Varying a nanobody against a glutaredoxin domain protein

The target was a glutaredoxin domain-containing protein from Bacillaceae. Its binding site spanned helices, strands and loops, mixing hydrophobic side chains with several glutamates.

Target sequence: MGDHEVIVYTSENSSQCEKLLDQLSQWDINYKQCNVTEYKEYLNELQEAGIYGTPATFVDERVVLGTQLNKIKQALGIADQYQSYMSFDR

Starting nanobody: EVQLLESGGGEVQPGGSLRLSCAASGFTVSKSLMSWYRQAPGKQREWVSTILTDGTTLYAESVKGRFTISRDNAKNTLYLQMSSLRAEDTAVYYCAKVVFIFSSKKDSTKSWGQGTLVTVKP

Modelled complex:
Amino acid sequence: MGDHEVIVYTSENSSQCEKLLDQLSQWDINYKQCNVTEYKEYLNELQEAGIYGTPATFVDERVVLGTQLNKIKQALGIADQYQSYMSFDR
Amino acid sequence: EVQLLESGGGEVQPGGSLRLSCAASGFTVSKSLMSWYRQAPGKQREWVSTILTDGTTLYAESVKGRFTISRDNAKNTLYLQMSSLRAEDTAVYYCAKVVFIFSSKKDSTKSWGQGTLVTVKP
Repeated sequence: MGDHEVIVYTSENSSQCEKLLDQLSQWDINYKQCNVTEYKEYLNELQEAGIYGTPATFVDERVVLGTQLNKIKQALGIADQYQSYMSFDR
Repeated sequence: EVQLLESGGGEVQPGGSLRLSCAASGFTVSKSLMSWYRQAPGKQREWVSTILTDGTTLYAESVKGRFTISRDNAKNTLYLQMSSLRAEDTAVYYCAKVVFIFSSKKDSTKSWGQGTLVTVKP
């Protein structure tokens, strides 16, 4: 498990956001959530950079748009290496 | 210290091309979220283009297909190639290192250059 700051911009009533947050929890990732439906300043921050959709996941300064779980997994660097090691240890 | 210096502005006829440069120091362009903005006289600053750290590029609808954002990691420099320029593209153009203040909970501001003027003649 790497030492990363993970921040997820989410909208309420979004199944894509719910699925992404569920996956982060299954990976046991600590994250901060910025709810753009509840706080318009979070939405304004995204839109000022041209990001008009959620979820948007920040791993440190890396941004992953939408539900590109493989890119998020690679940015975190923890699940693939651990799972691959455990798969071969039999 | 973060510093950004825009250049490459000037006067051009409609349909012409310009390439803007943004020389950066104090941080690594390729490891940062970088954007171009512009401000026409009497208007609010508007977003033009962003390049993400993985190289993904985003464009405002008004410039899509005409402008290309890029970077040169060896020179630590951000570029905006502008083509098919129109009178409505006249503005001061700014590059910026984008920092999401709510994500860090730090009192921070976007780092801006002084801007470079682009004038598209009528």

Residues are numbered sequentially along each chain, not by an antibody scheme. All structures and binding changes were predicted computationally, and none was confirmed by measurement.

At the start, the binder's framework residues Y37 and W47 met the target around E48. In CDR2, L52 lay against target V63 and L65, and D54 formed a salt bridge with target K71. In CDR3, F100 sat among target Y9, E45, L46 and F58. Each design was made from, and compared with, the best so far, called the parent sequence.

With F102L and D107N, predicted binding was far better. The pose shifted: F102 had rested on target E41 and Y42, whereas L102 lay against E5, I7 and K32, with a backbone hydrogen bond to E5. D107 had lacked a steady partner, but N107 touched target I7 and hydrogen-bonded to Y9, K32 and E45. A neutral amide may suit this acidic neighborhood, though neither replacement was tested alone. Both were carried forward.

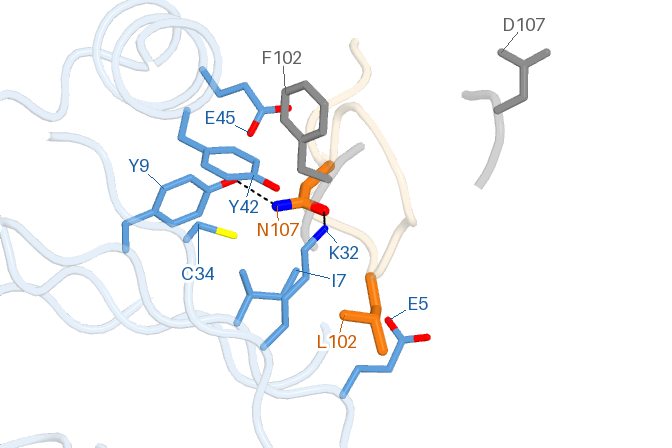
F102L and D107N near target E5, I7, Y9 and K32, with the old binder overlaid on the new pose, old side chains gray, new ones orange and target residues blue. Throughout, dashed lines are the polar contacts of just the one model drawn; the text follows the consensus of the predictions, so the two can differ.

Introducing K31T and S108V left predicted affinity about the same. Binder position 31, in CDR1, only grazed target E61 either way. In CDR3, V108 stayed against target E45 but lost serine's backbone hydrogen bond, perhaps offset by new contacts between binder N107 and that glutamate. The parent sequence stayed.

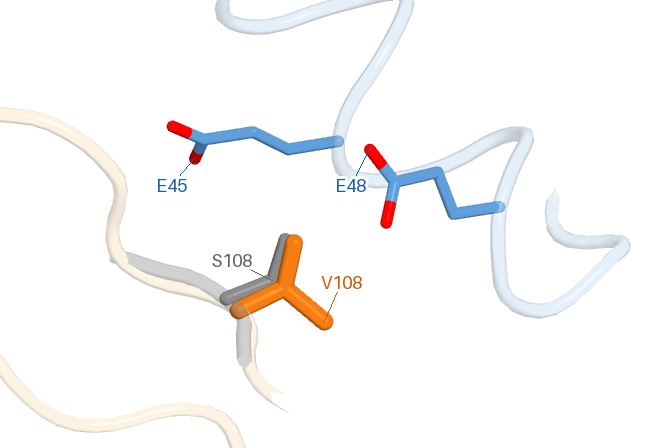
S108V beside target E45 and E48.

The computed verdict on L102F and N107G was essentially unchanged binding. Glycine gave up asparagine's hydrogen bonds, while F102 left target E5 to lie on I7, Y9 and F58. The ring may have compensated by using room that glycine freed. Neither replacement was kept.

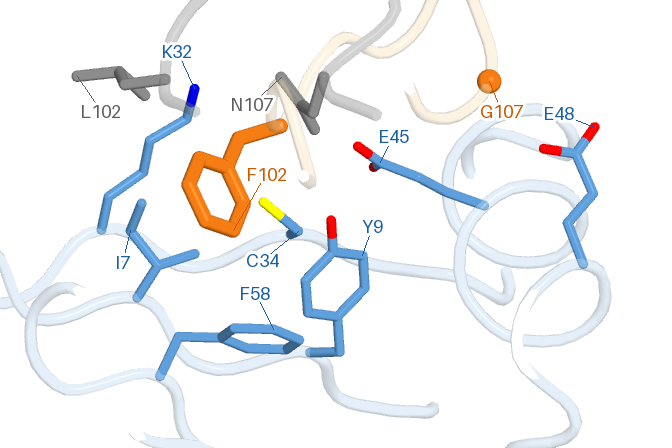
L102F and N107G near target I7, Y9 and F58, with the old binder overlaid.

The K31R and S104E variant was predicted to bind less strongly than the parent sequence. R31 remained peripheral, while E104 turned a faint CDR3 contact with target K32 into a salt bridge. However, the pose shifted and binder F100 lost target Y9 and A49, which may have outweighed the new charge pair.

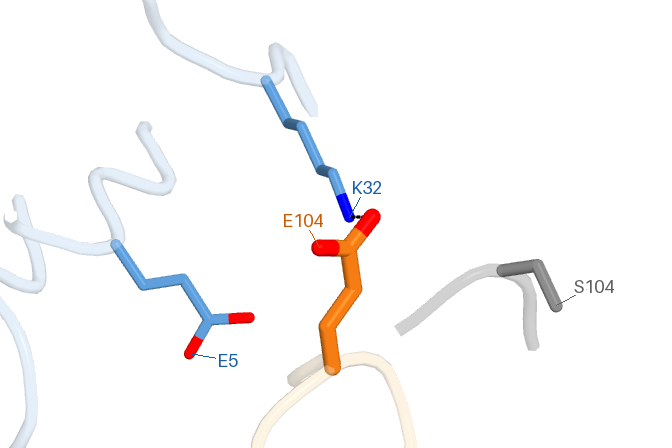
S104E near target E5 and K32, with the old binder overlaid.

The design carrying S103P and N107I associated far less readily in the prediction. Both new side chains found target Y42, but S103's backbone bond to target K32 and N107's hydrogen bonds disappeared. Hydrophobic contact seemed a poor substitute for those polar links.

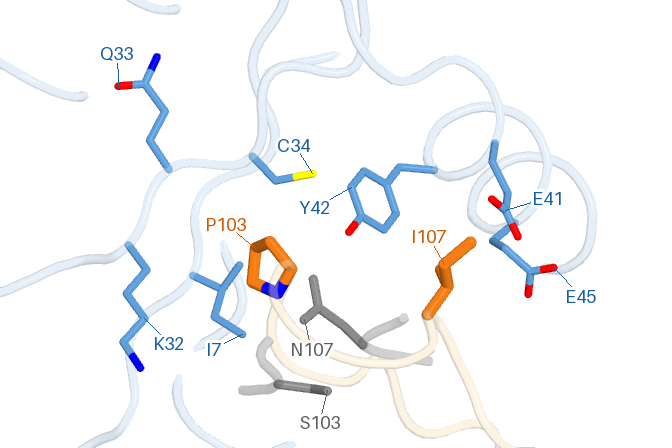
S103P and N107I among target I7, K32, Y42 and E45.

With D54E and K97P, modelled binding was worse. Although still negative, the longer E54 lost the salt bridge to target K71. At the base of CDR3, proline removed a marginal contact with target E61 and may have strained the loop. The pose shifted, taking binder L102 off target E5.

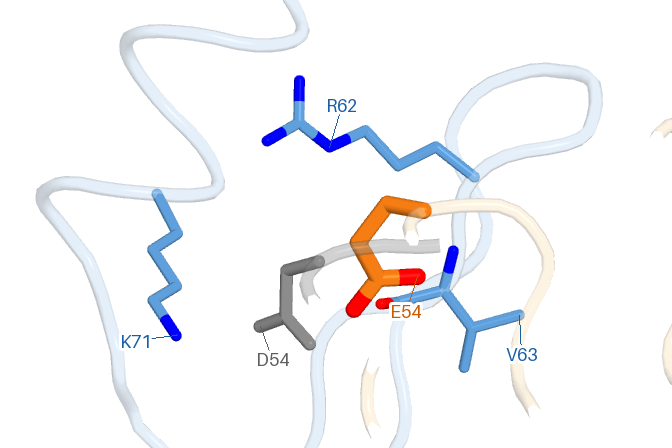
D54E near target R62, V63 and K71.

Introducing V98L and N107H into CDR3 decreased predicted affinity. L98 settled against target A49, which valine had only brushed, while binder F100 lost that contact. H107 kept bonds to target K32 and E45 but no longer engaged I7 or Y9. Either larger side chain could have disturbed the fit.

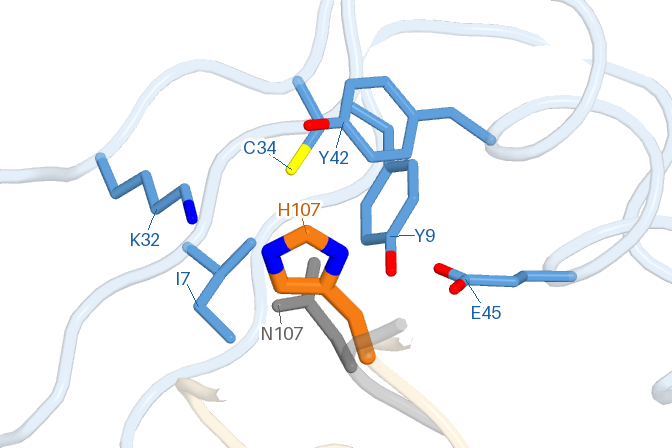
N107H among target I7, Y9, K32 and E45.

For F100K and I101Y, the prediction was sharply reduced binding. K100 left the target patch around Y9 and F58 for a salt bridge with E5. Y101 reached target Y9, where isoleucine had made little contact with anything, but binder L102 lost its hold on target E5. The patch probably needed its hydrophobic partner.

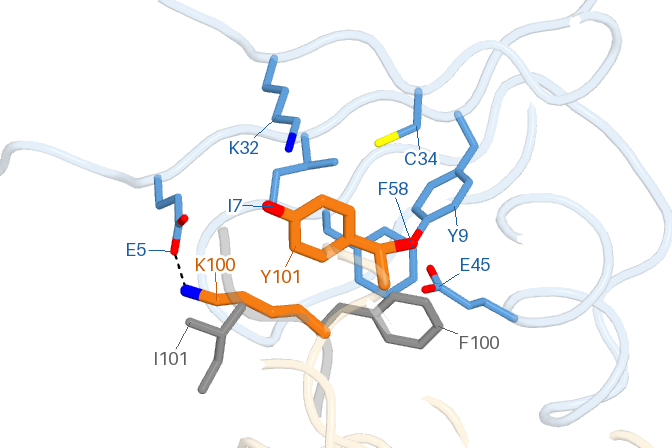
F100K and I101Y near target E5, Y9 and F58.

The K97H and F100V variant was expected to bind far less strongly than the parent sequence. No reliable pose emerged, so new contacts could not explain the result. K97 had scarcely met the target, while F100 had fitted against target Y9, E45, A49 and F58, a span valine may be too small to cover.

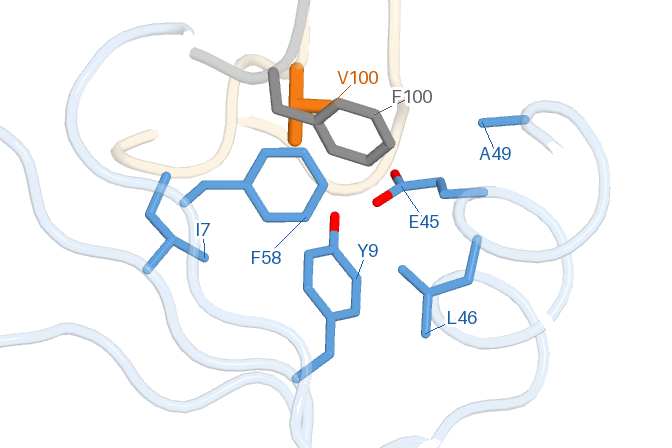
F100V with target Y9, E45, A49 and F58.

The design with L58V and S104H was modelled as associating less readily. In CDR2, L58 had skimmed target G50 and I51, and valine skimmed only G50. Binder position 104 stayed at the fringe of target K32. These small differences did not explain the decline.

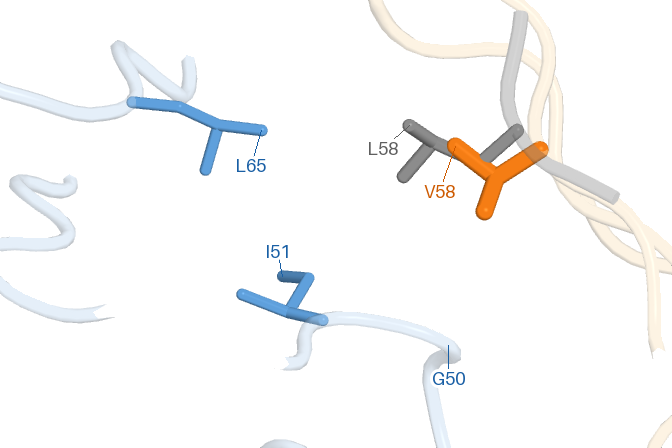
L58V near target G50, I51 and L65.

With S108K and K110N, computed binding was worse. Both CDR3 positions let go, removing S108's backbone bond to target E45 and K110's salt bridge to target E48, and the pose shifted. Placing a lysine near glutamates did not guarantee a charge pair.

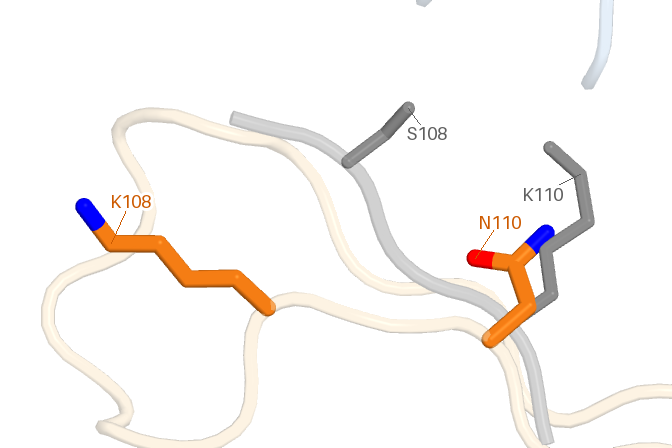
S108K and K110N, with the old binder overlaid on the new pose.

Introducing I101T and N107S lowered predicted affinity. T101 turned a glancing contact with target E5 into a hydrogen bond. S107 kept the backbone bond to target E45 but lost I7, Y9 and K32, suggesting that serine was too short to do asparagine's job.

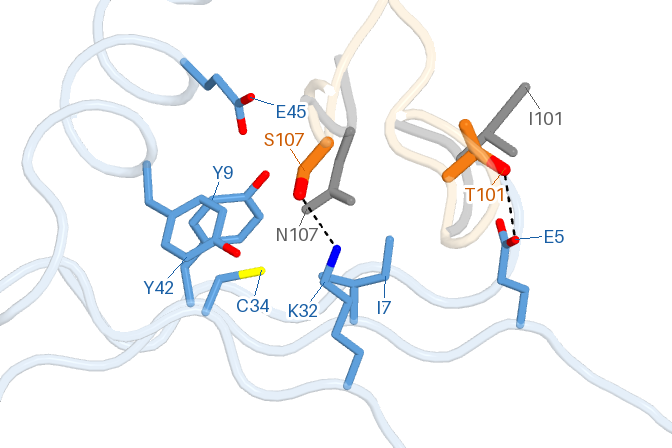
I101T and N107S near target E5, Y9, K32 and E45.

The computed verdict on T53Q and I101S was improved binding. In CDR2, threonine had hardly reached the target, whereas Q53 hydrogen-bonded to the backbone of target E61 and lay against R62. Binder V99 also gained contact with target E61. S101 remained as marginal as isoleucine, so glutamine's reach was the likelier, though untested, explanation. Both replacements entered the parent sequence.

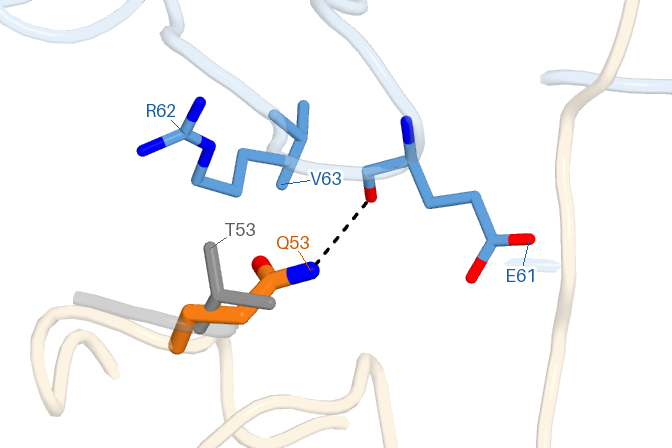
T53Q beside target E61, R62 and V63.

The S103Q and S108H variant was predicted to bind much less strongly than this new parent. H108 gained a hydrogen bond to target E48, but the serines' backbone bonds to target K32 and E45 were lost. Bulkier residues may have kept the loop from lying close.

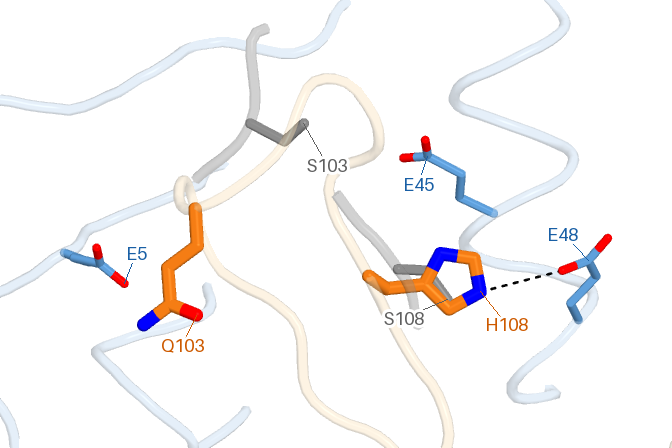
S103Q and S108H near target E5, E45 and E48.

The design combining L102F and N107S associated far less readily in the model. Of leucine's target partners, F102 retained only I7, while S107 lost asparagine's hydrogen bonds and merely brushed target E45. Unlike in the glycine pairing, the ring did not pick up target Y9 and F58.

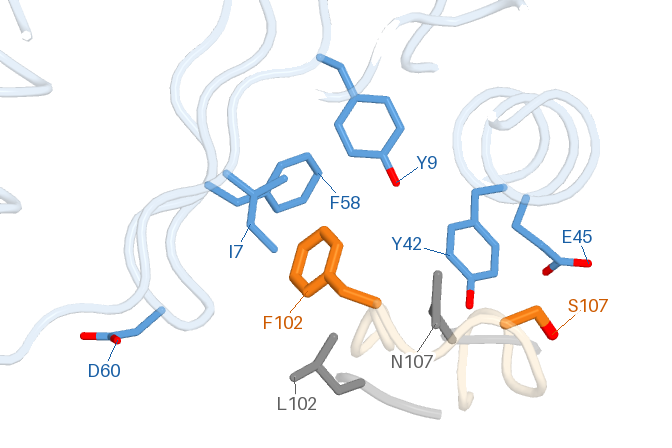
L102F and N107S near target I7, Y9 and E45, with the old binder overlaid.

With L52I and K110Y, predicted binding was better. I52 kept leucine's hydrophobic contacts with target V63 and L65. Y110 exchanged a salt bridge to target E48 for a hydrogen bond to its backbone. Either a snugger fit or the new bond might have helped, but the contacts did not settle which. Both replacements were carried forward.

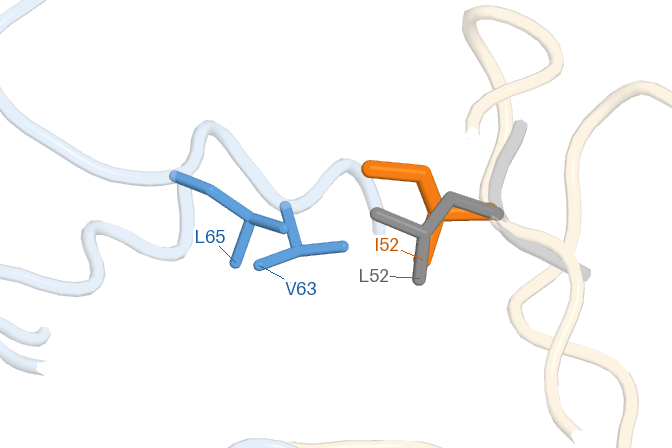
L52I beside target V63 and L65.

Introducing L102F and N107R greatly decreased expected affinity. F102 left target E5 and K32 and spread across I7, Y9, Y42 and F58, while binder F100 lost target Y9. R107 kept none of asparagine's contacts. Unlike glycine, arginine may have been too bulky for this arrangement.

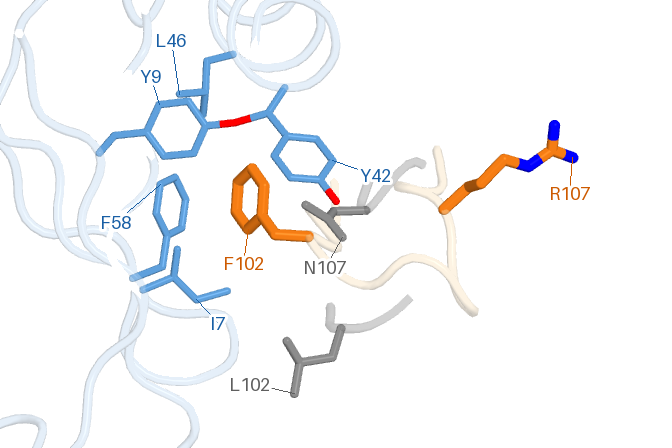
L102F and N107R near target I7, Y9, Y42 and F58, with the old binder overlaid.

For V99R and F100D, the prediction was greatly reduced binding. R99 only grazed target E61, where valine had rested. D100 gave up the aromatic contacts and put a negative charge near that same glutamate, probably adding repulsion. Binder L102 also came away from target I7 and K32.

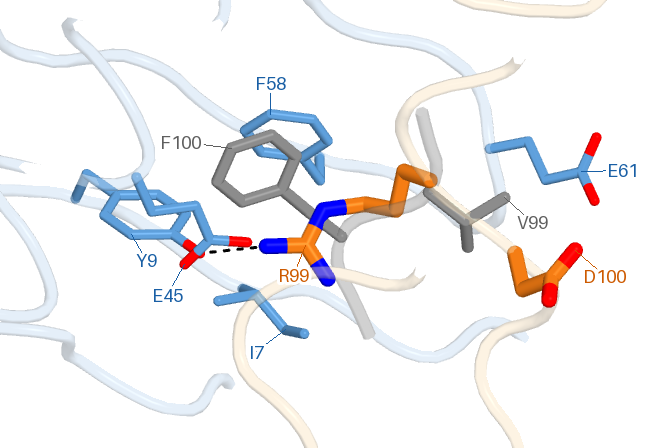
V99R and F100D near target Y9, F58 and E61, with the old binder overlaid.

The best design overall carried L52I, T53Q, I101S, F102L, D107N and K110Y. It had a confidently modelled interface and was predicted to bind far better than the start.

Final sequence: EVQLLESGGGEVQPGGSLRLSCAASGFTVSKSLMSWYRQAPGKQREWVSTIIQDGTTLYAESVKGRFTISRDNAKNTLYLQMSSLRAEDTAVYYCAKVVFSLSSKKNSTYSWGQGTLVTVKP

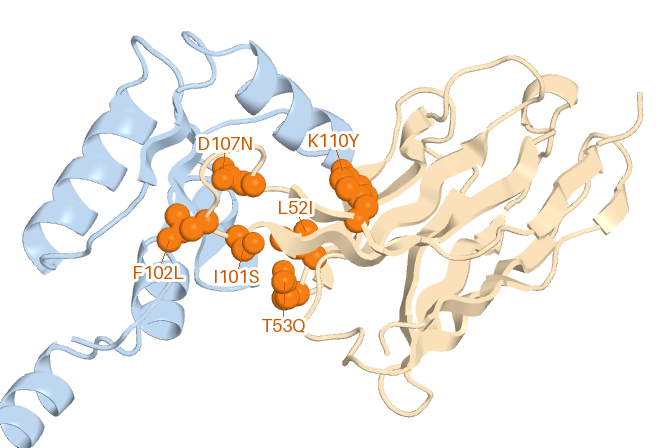
The final complex, with the target pale blue, the binder pale orange and side chains that differ from the start as orange spheres.

Replacements came in pairs, so preferences at single positions remain inferences. In CDR3, the predictions favored aromatic F100 against target Y9 and F58, aliphatic L102 against target I7, and the neutral amide of N107 linking target Y9, K32 and E45. Small serines at binder positions 103 and 108 supported backbone bonds, and Y110 reached the backbone of target E48. In CDR2, they favored hydrophobic I52 on target V63 and L65, the long polar Q53 along the backbone of target E61 and V63, and the short acidic D54 opposite target K71.

The predictions argued against charged or small residues at binder position 100, enlarging both serines together, and phenylalanine at 102, which matched its parent only alongside glycine at 107. Above all, they favored keeping CDR3's hydrophobic contacts and hydrogen bonds together over trading them for a new salt bridge.